# Antibody variants against adrenal ferredoxin

The target was adrenal ferredoxin.

Target sequence: SSSEDKITIHFINRDGEKLTTQGKIGDSLLDVVVENNLDIDGFGACEGTLACSTCHLIFEDHIYEKLDAITDEENDMLDLAYGLTDRSRLGCQIYLTKSMDNMTVRVPDAVADARQSVDVGKNS

Starting antibody Fv, numbered sequentially along each of VH and VL: VH: QVQLVQSGAEVKKPGASVKVSCKAFGYTFTDHLMHWVRQAPGQGLEWVGWINPGRGKTRYAQKFQGRVTMTRDTSISTAYMELSRLRSDDTAVYYCARGKDWFLLYVGDYWGQGTMVTVSS VL: DIQMTQSPSSVSASVGDRVTIACQASQSILNFLNWYQQRPGKAPQLLIYKASTLESGVPSRFSGSGSGTDFTLTINSLQPEDFATYYCQQDFTNPLTFGGGTKLEIK

Here is the predicted structure of the unmutated complex.
């Protein structure tokens, strides 16, 4: 495959680990996490069906400003996310573009799943 | 205003251990990684490792793996670095440094004043 | 481990001069390159992160450029307080590594 259709993405895991990987333009951020087996506990529990908020990611300002407008369906599910910020989106709804090359996204410290079956631990 | 205040200088013999403290002020201690960096006299900077104070996770440079332990006490916003089985080439100033933010976890924006550790026989 | 090579190891310059310091990584680190200033007897201070972004409060005479393996710190119109040692540091991957430093001395 051509490297022209791939970009580099850096995920900051809950522990402080930087997970650098590549994704294909047109894939969602959830696709990237799943296809690369990234070590992010509980991420994407509903497999992108907008039945949970476990693919919640926080974006850099300059990236967030260029994202496609949030749909009502995504916004309703995102409102259930723990740790919501003004730069938050659901990763299953964000599809890679060339302008996202080398972006960093943060996994929130805790994720509340709408089904309440996903437990994300926090150490003191 | 963010400030990192480290414990005082230490003189140790080879084979001993040293524990350096770094107390954080002016920010939420658990929201930033804490890095430890050392500098031998007349030499450059060398990264020792980091601790995530909120989750307790650590990462150490391989050179120090098995000899360094990083801990923290969140109730007093203090990070610790303990180095065991000291050798003369561990003589250095040891700095703590705060990770800038959650997108820039590995960028040291505020540094402690440094703690001189001297290892001599 | 990613090795960071700085050049020159030292430079003498006068107040008002322009100085350029180079930093080279042993493999691509994209833009994950930071610059620190260390005055004698003091802790390092952050100048630049992500290769070219100036830290808040740092004078605009400092600038950074580069990506991949080759990076440059430029100081326009040196001031007396700029005489210090400068370190580059990659934060692309663990272990985090620093360049050997460039000592900037008054001529």
């Amino acid at each position: 495959s051509s490297s022209e259709d791939k970009i580099t993405i850096h995920f900051i895991n809950r522990d402080g680990e930087k997970l650098t990987t590549q994704g294909k333009i047109g894939d969602s951020l959830l696709d990237v996490v799943v296809e690369n087996n990234l070590d992010i506990d509980g991420f994407g529990a509903c497999e992108g069906t907008l039945a949970c908020s476990t693919c919640h990611l926080i974006f850099e300002d300059h990236i967030y400003e260029k994202l496609d407008a949030i749909t009502d369906e995504e916004n309703d599910m995102l409102d259930l996310a723990y740790g919501l910020t003004d730069r938050s989106r659901l990763g299953c709804q964000i599809y890679l573009t060339k302008s996202m090359d080398n972006m960093t996204v943060r996994v929130p410290d805790a994720v509340a799943d709408a089904r309440q079956s996903v437990d994300v631990g926090k150490n003191s | 205003q963010v400030q990192l205040v480290q414990s005082g200088a230490e003189v140790k013999k080879p084979g001993a251990s040293v524990k350096v403290s770094c107390k954080a002020f002016g920010y939420t201690f658990t929201d930033h990684l804490m890095h430890w960096v050392r500098q031998a006299p007349g030499q450059g900077l060398e990264w020792v490792g980091w601790i995530n104070p909120g989750r307790g996770k650590t990462r150490y440079a391989q050179k120090f793996q098995g000899r360094v332990t990083m801990t923290r006490d969140t109730s007093i916003s203090t990070a610790y670095m303990e180095l065991s089985r000291l050798r003369s080439d561990d003589t250095a100033v040891y700095y703590c440094a705060r990770g800038k933010d959650w997108f820039l976890l590995y960028v040291g924006d505020y540094w402690g004043q440094g703690t001189m550790v001297t290892v001599s026989s | 481990d990613i090795q960071m090579t700085q050049s020159p190891s030292s430079v003498s310059a006068s107040v008002g001069d322009r100085v350029t310091i180079a930093c080279q990584a042993s493999q691509s680190i994209l833009n994950f390159l930071n610059w620190y200033q260390q005055r004698p007897g003091k802790a390092p201070q952050l100048l630049i992160y992500k290769a070219s972004t100036l830290e808040s409060g740092v004078p605009s005479r400092f600038s950074g450029s580069g990506s991949g393996t080759d990076f440059t710190l430029t100081i326009n119109s040196l001031q007396p307080e700029d005489f210090a040692t400068y370190y580059c540091q990659q934060d692309f991957t663990n272990p985090l590594t620093f360049g050997g430093g460039t000592k900037l001395e008054i001529k």

All structures and binding outcomes described here were computed, not measured.

## Trial 1. VH R55Q

The VH R55Q mutant looked, in prediction, like a large step backward from the starting design. In CDR-H2, R55 had lain against target loop residues R14 and D15, forming a salt bridge with D15 and hydrogen bonds to the backbone of target R14 and D109. With glutamine, the binder could not be placed reliably on the target. Glutamine is shorter and neutral, and probably could not replace a group that engaged both a carboxylate and the main chain. The starting design remained the incumbent.

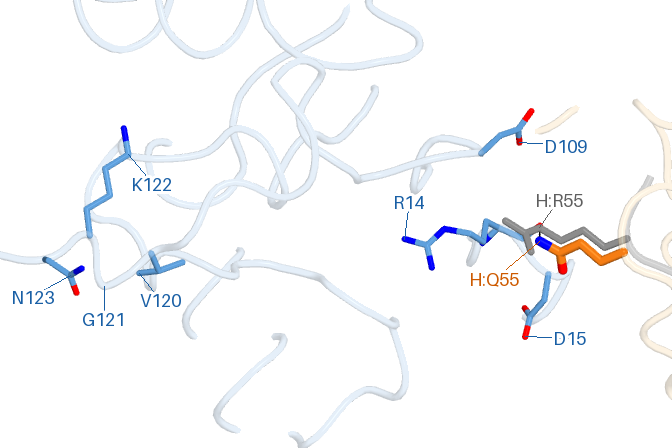
VH R55Q, with the old side chain in gray, the new one in orange, and target residues including R14, D15 and D109 in blue. Dashes in these pictures mark polar contacts in a single prediction; the text counts only contacts that most of the models share.

## Trial 2. VH K57A

Engineered into the incumbent, the VH K57A mutation greatly tightened predicted binding. This CDR-H2 position rested against target D15 both before and after the change. The lysine had formed no salt bridge with that aspartate, so alanine may have kept the useful contact without the cost of confining a long, charged side chain. K57A was carried forward.

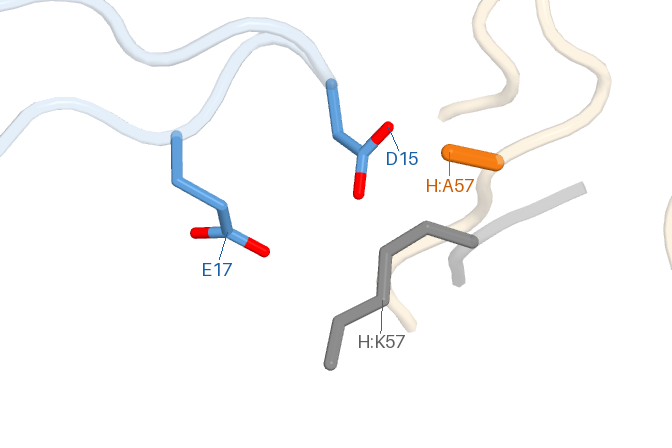
VH K57A beside target D15 and E17.

## Trial 3. VL F92L

Carrying VL F92L, the binder was predicted to attach more firmly. The CDR-L3 phenylalanine had packed against target T20, whereas leucine only grazed target strand residues H10, K18 and T20. Elsewhere, the backbone of VH W102 lost a hydrogen bond to target R106. These contacts did not explain the gain. F92L joined K57A in the incumbent.

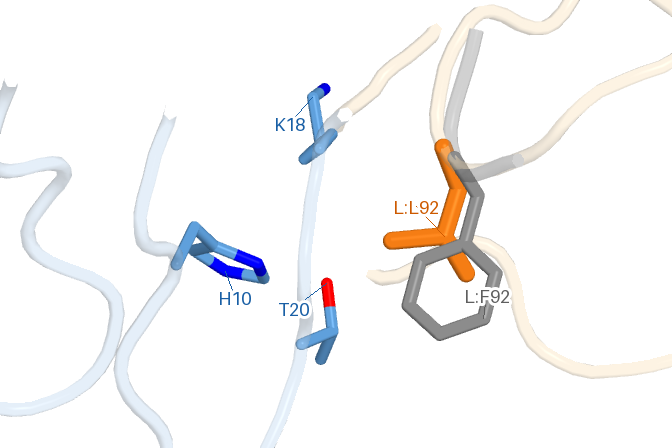
VL F92L with target H10, K18 and T20.

## Trial 4. VH W102M and VH L105V

The double mutant with VH W102M and L105V looked like an improvement in computed binding. In CDR-H3, W102 had contacted target I12, G16 and R106. Methionine instead lay against target I58 and R106, and its backbone regained the hydrogen bond to R106. At VH position 105, valine kept leucine's contact with target I12 but gave up G16.

VH L33 now met target G16, while VH N52 and Y106 lost their hydrogen bonds to the backbone of target R14 and G16, respectively. The smaller side chains may have let the loop settle more comfortably against the target's strands, although neither could be credited alone. Both mutations were carried forward.

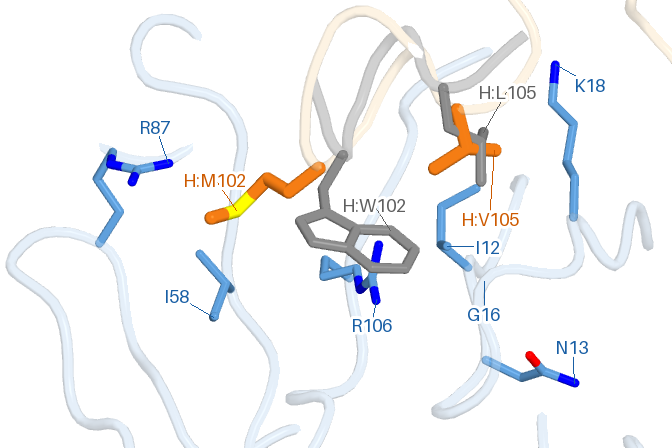
VH W102M and L105V among target residues including I12, G16, I58 and R106.

## Trial 5. VH F103T

Introduced into the incumbent, the VH F103T mutation sharply loosened modelled binding. The CDR-H3 phenylalanine had spanned two segments of the target, covering I58, F59 and E60 on one and T104, V105 and R106 on the other. Threonine reached only T104. VH N52 recovered its hydrogen bond to the backbone of target R14, but this apparently counted for little beside the lost aromatic packing. The incumbent kept F103.

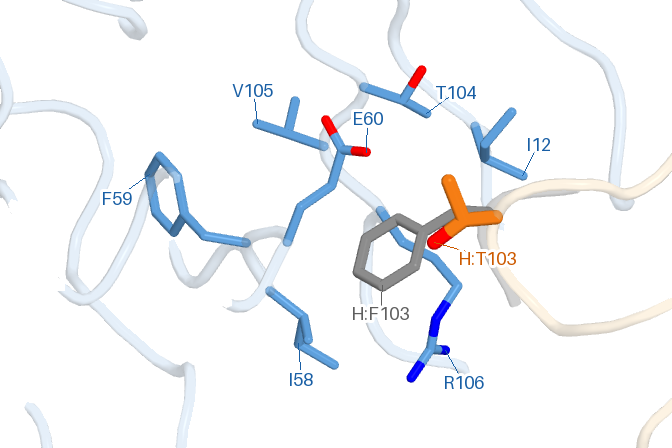
VH F103T with target residues including I58 to E60 and T104 to R106.

## Trial 6. VH L33F

With VH L33F, the binder was expected to attach far less firmly. Both side chains at this CDR-H1 position touched target G16, and the differences lay elsewhere. VH N52 lost its packing and hydrogen bond with target D15, and VL D91 lost its salt bridge to target K18. Hydrogen bonds appeared from VH Y106 to the backbone of target G16 and from VL N94 to target E17. Glycine allows a partner to approach closely, and the larger ring plausibly disturbed that fit. The mutation was set aside.

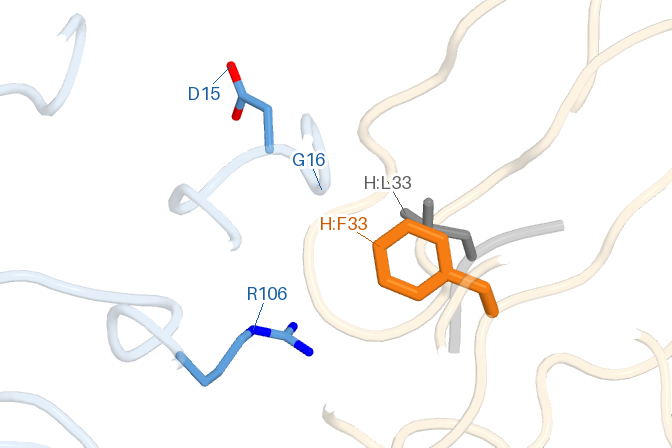
VH L33F with target D15, G16 and R106.

## Trial 7. VL D91R and VL N94G

The mutant combining VL D91R and N94G looked like a major setback for predicted binding. In CDR-L3, D91 had held target K18 through a salt bridge and a backbone hydrogen bond, while N94 had only brushed target E17. The variant yielded no dependable binding geometry. Repulsion between the new arginine and the target lysine was a plausible cause, but glycine could also have made the loop more flexible, and the trial did not separate these effects. Neither mutation was kept.

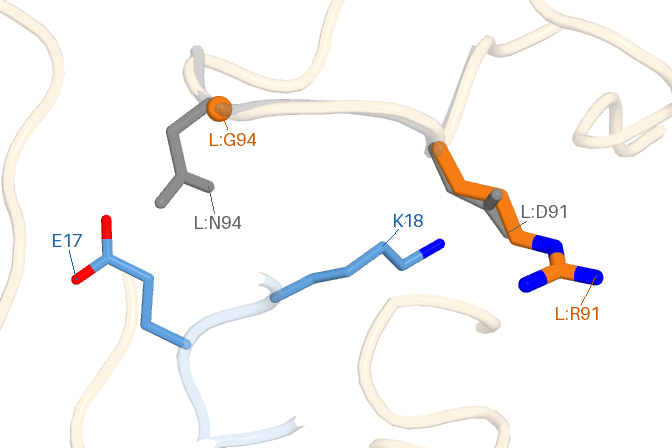
VL D91R and N94G, laid onto the earlier design's pose, with target E17 and K18.

## Trial 8. VH M102W and VL F92 restored by L92F

Built into the incumbent together, the VH M102W and VL L92F mutations loosened predicted binding. Both restored starting residues. Tryptophan again lay against target I12, G16 and R106, without methionine's contact with I58 or its backbone hydrogen bond to R106. Phenylalanine exchanged leucine's glancing contacts for packing on target T20.

VH N52, VH Y106 and VL N94 all gained hydrogen bonds to the target, so additional hydrogen bonds were no guarantee of a better outcome. The result agreed with trials 3 and 4, though the loss could not be apportioned between the mutations. The incumbent was unchanged.

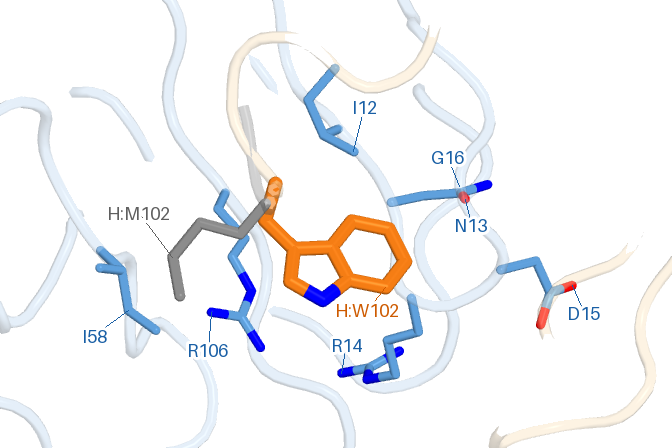
VH M102W among target residues including I12, G16, I58 and R106.

## Trial 9. VL L92D

Carrying VL L92D, the binder was predicted to hold the target less firmly. Leucine had lightly touched target H10, K18 and T20. Aspartate kept only a faint contact with K18 and formed no salt bridge to it. A carboxylate at an interface can lose water without gaining a partner, which may have been the cost here. Leucine, which had now outranked both an aromatic and an acidic residue, stayed in place.

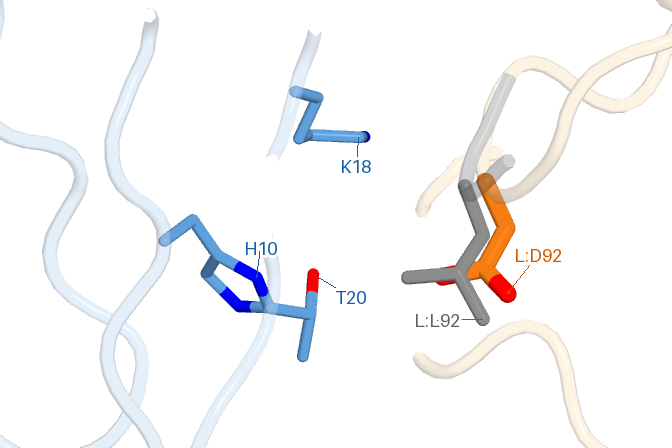
VL L92D with target H10, K18 and T20.

## Trial 10. VH F103S

The VH F103S mutant looked like a long step backward in the modelling. In place of the ring's broad footprint, serine scarcely reached target E60 and T104. The neighbouring VH M102 also lost its contact with target I58 and its backbone hydrogen bond to R106, and VH R55 ceased to pack against target D109. Hydrogen bonds gained by VH N52 and VL N94 did not compensate. The phenylalanine seemed to help position its neighbour as well as cover the target, and it was retained.

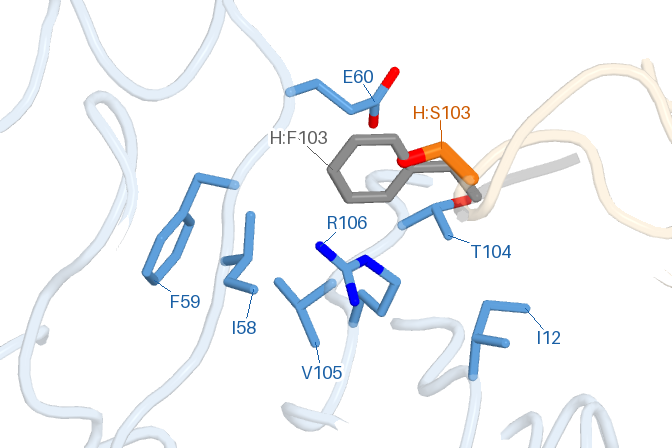
VH F103S with target residues including I58, E60, T104 and R106.

## Trial 11. VH V105M

Engineered into the incumbent, the VH V105M mutation weakened computed binding. Valine had touched only target I12, whereas methionine extended to G16, as the original leucine had. VH L33 lost its own contact with target G16, VH R55 its packing on target D109, and VL D91 its salt bridge to target K18. VH N52, VH Y106 and VL N94 gained hydrogen bonds. The longer side chain may have competed with VH L33 for the space over the glycine. The incumbent kept valine.

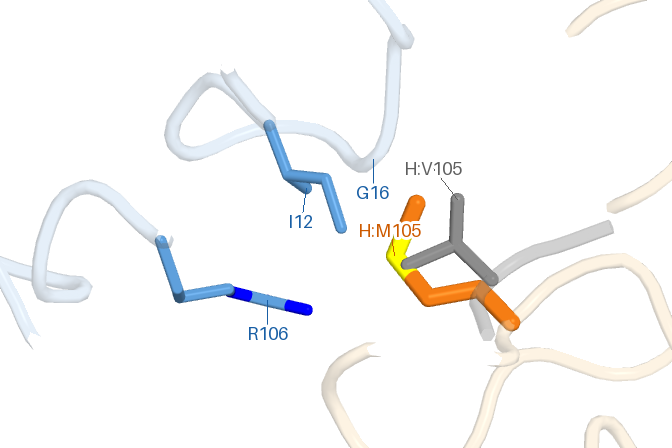
VH V105M with target I12, G16 and R106.

## Trial 12. VH R59K and VH F103N

Bearing VH R59K and F103N, the binder was expected to attach much less firmly. In CDR-H2, lysine preserved arginine's salt bridge to target E17. Asparagine, however, retained only target E60 and T104 from the patch that phenylalanine had covered. VL N31 lost its hydrogen bond to target N102 and VH R55 its packing on target D109, while VH N52 and Y106 gained hydrogen bonds to the target backbone. Trials 5 and 10 made loss of the ring the likelier cause, but R59K was not tested alone. Both mutations were dropped.

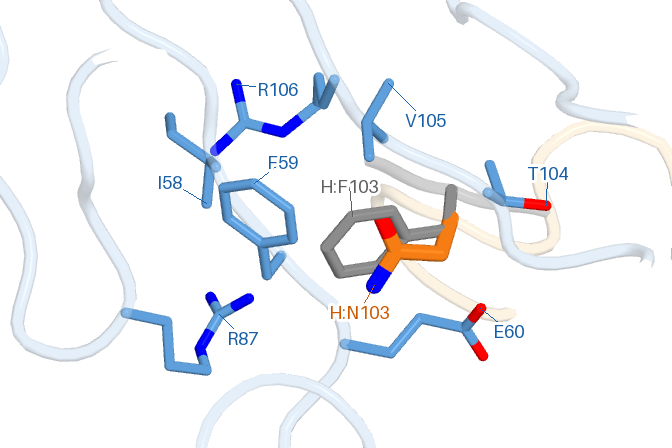
VH F103N with target residues including I58 to E60 and T104 to R106.

## Trial 13. VL N31S and VL D91W

The mutant with VL N31S and D91W looked far worse than the incumbent in predicted binding. In CDR-L1, N31 had formed a hydrogen bond to target N102, whereas serine found no lasting contact. Tryptophan leaned against target K18 but made neither the salt bridge nor the backbone hydrogen bond of aspartate. The binder shifted on the target, and VH R55 lost its packing against target D109. The bulk of the indole, the missing hydrogen bonds or both could have been responsible. Neither mutation was adopted.

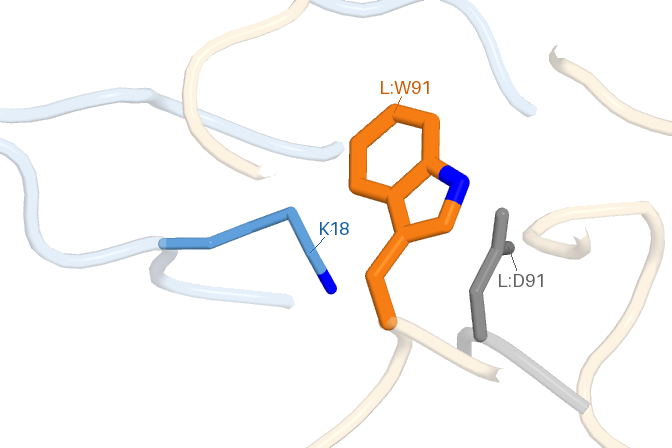
VL D91W beside target K18.

## Trial 14. VL D91Q

Placed in the incumbent, the VL D91Q mutation roughly preserved predicted binding. Glutamine kept the backbone hydrogen bond to target K18 but gave up the salt bridge, and VH R55 no longer packed on target D109. The negative charge therefore appeared dispensable, at least when a polar side chain and the backbone interaction remained. With no clear gain, the incumbent kept D91.

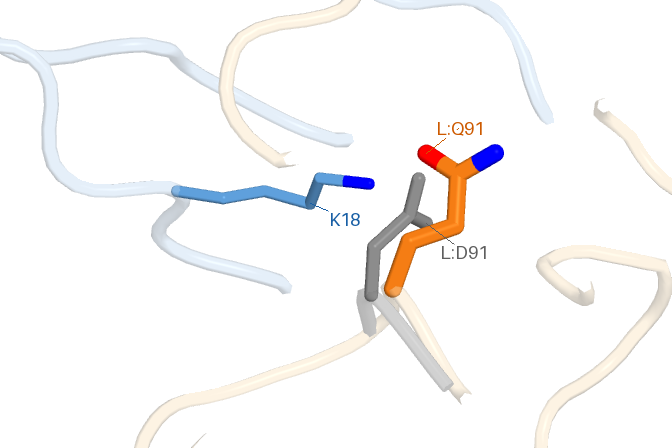
VL D91Q beside target K18.

## Trial 15. VL D91L

Carrying VL D91L, the binder was predicted to attach far less firmly. Aspartate had engaged target K18 through both side chain and backbone, but the leucine variant gave no trustworthy arrangement in which to examine contacts. Since neutral glutamine had been tolerated, loss of charge alone was an unlikely explanation. More probably, a branched hydrocarbon did not suit the polar surroundings of the lysine. The incumbent stood.

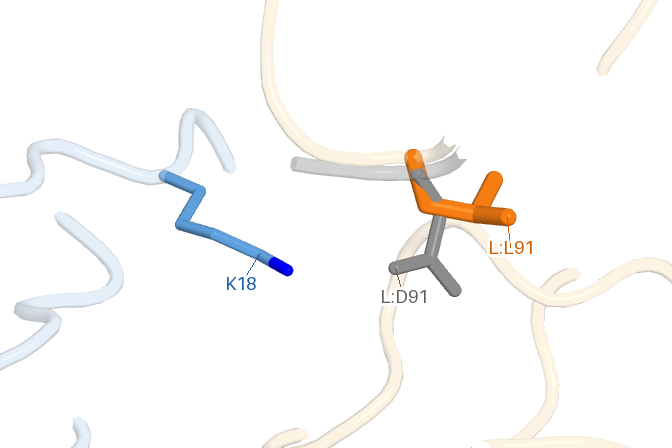
VL D91L, laid onto the earlier design's pose, with target K18.

## The best design and the target's preferences

The best design was the incumbent established in trial 4, carrying VH K57A, W102M and L105V together with VL F92L. Its predicted binding was far better than that of the starting design, and its interface was modelled with confidence.

Final sequence: VH: QVQLVQSGAEVKKPGASVKVSCKAFGYTFTDHLMHWVRQAPGQGLEWVGWINPGRGATRYAQKFQGRVTMTRDTSISTAYMELSRLRSDDTAVYYCARGKDMFLVYVGDYWGQGTMVTVSS VL: DIQMTQSPSSVSASVGDRVTIACQASQSILNFLNWYQQRPGKAPQLLIYKASTLESGVPSRFSGSGSGTDFTLTINSLQPEDFATYYCQQDLTNPLTFGGGTKLEIK

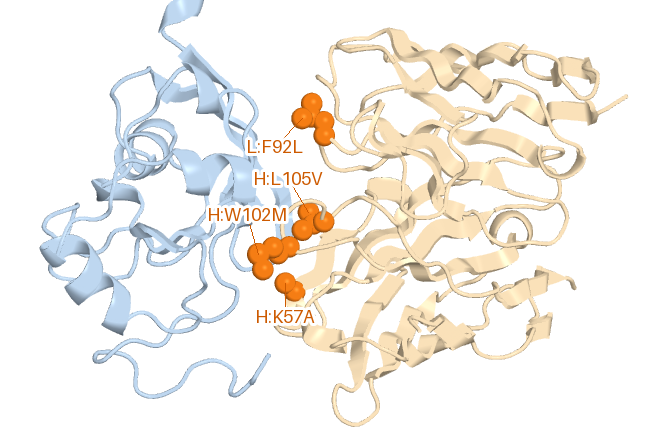
The whole final complex, with the target in pale blue, the binder in pale orange, and the side chains that differ from the start as orange spheres.

The predictions favored a binder anchored by the aromatic ring of VH F103, spread across target I58 to E60 and T104 to R106, and by the arginine at VH 55, paired with target D15 and the backbone of D109. Facing target K18, VL 91 did best with a polar side chain, either aspartate or glutamine. Further contacts ran from VH W50 and R59 to target E17, VH Y106 to target K18, VL N31 to target N102 and VL F32 to target H10, although no trial isolated their contributions.

Around the anchors, the predictions favored nonpolar side chains of modest size: alanine at VH 57, leucine at VH 33 and VL 92, and methionine at VH 102 together with valine at VH 105. They disfavored small polar residues at VH 103, glutamine at VH 55, added bulk over target G16, aspartate at VL 92 and leucine at VL 91. Arginine and tryptophan at VL 91 also seemed best avoided, though each was seen only alongside another mutation.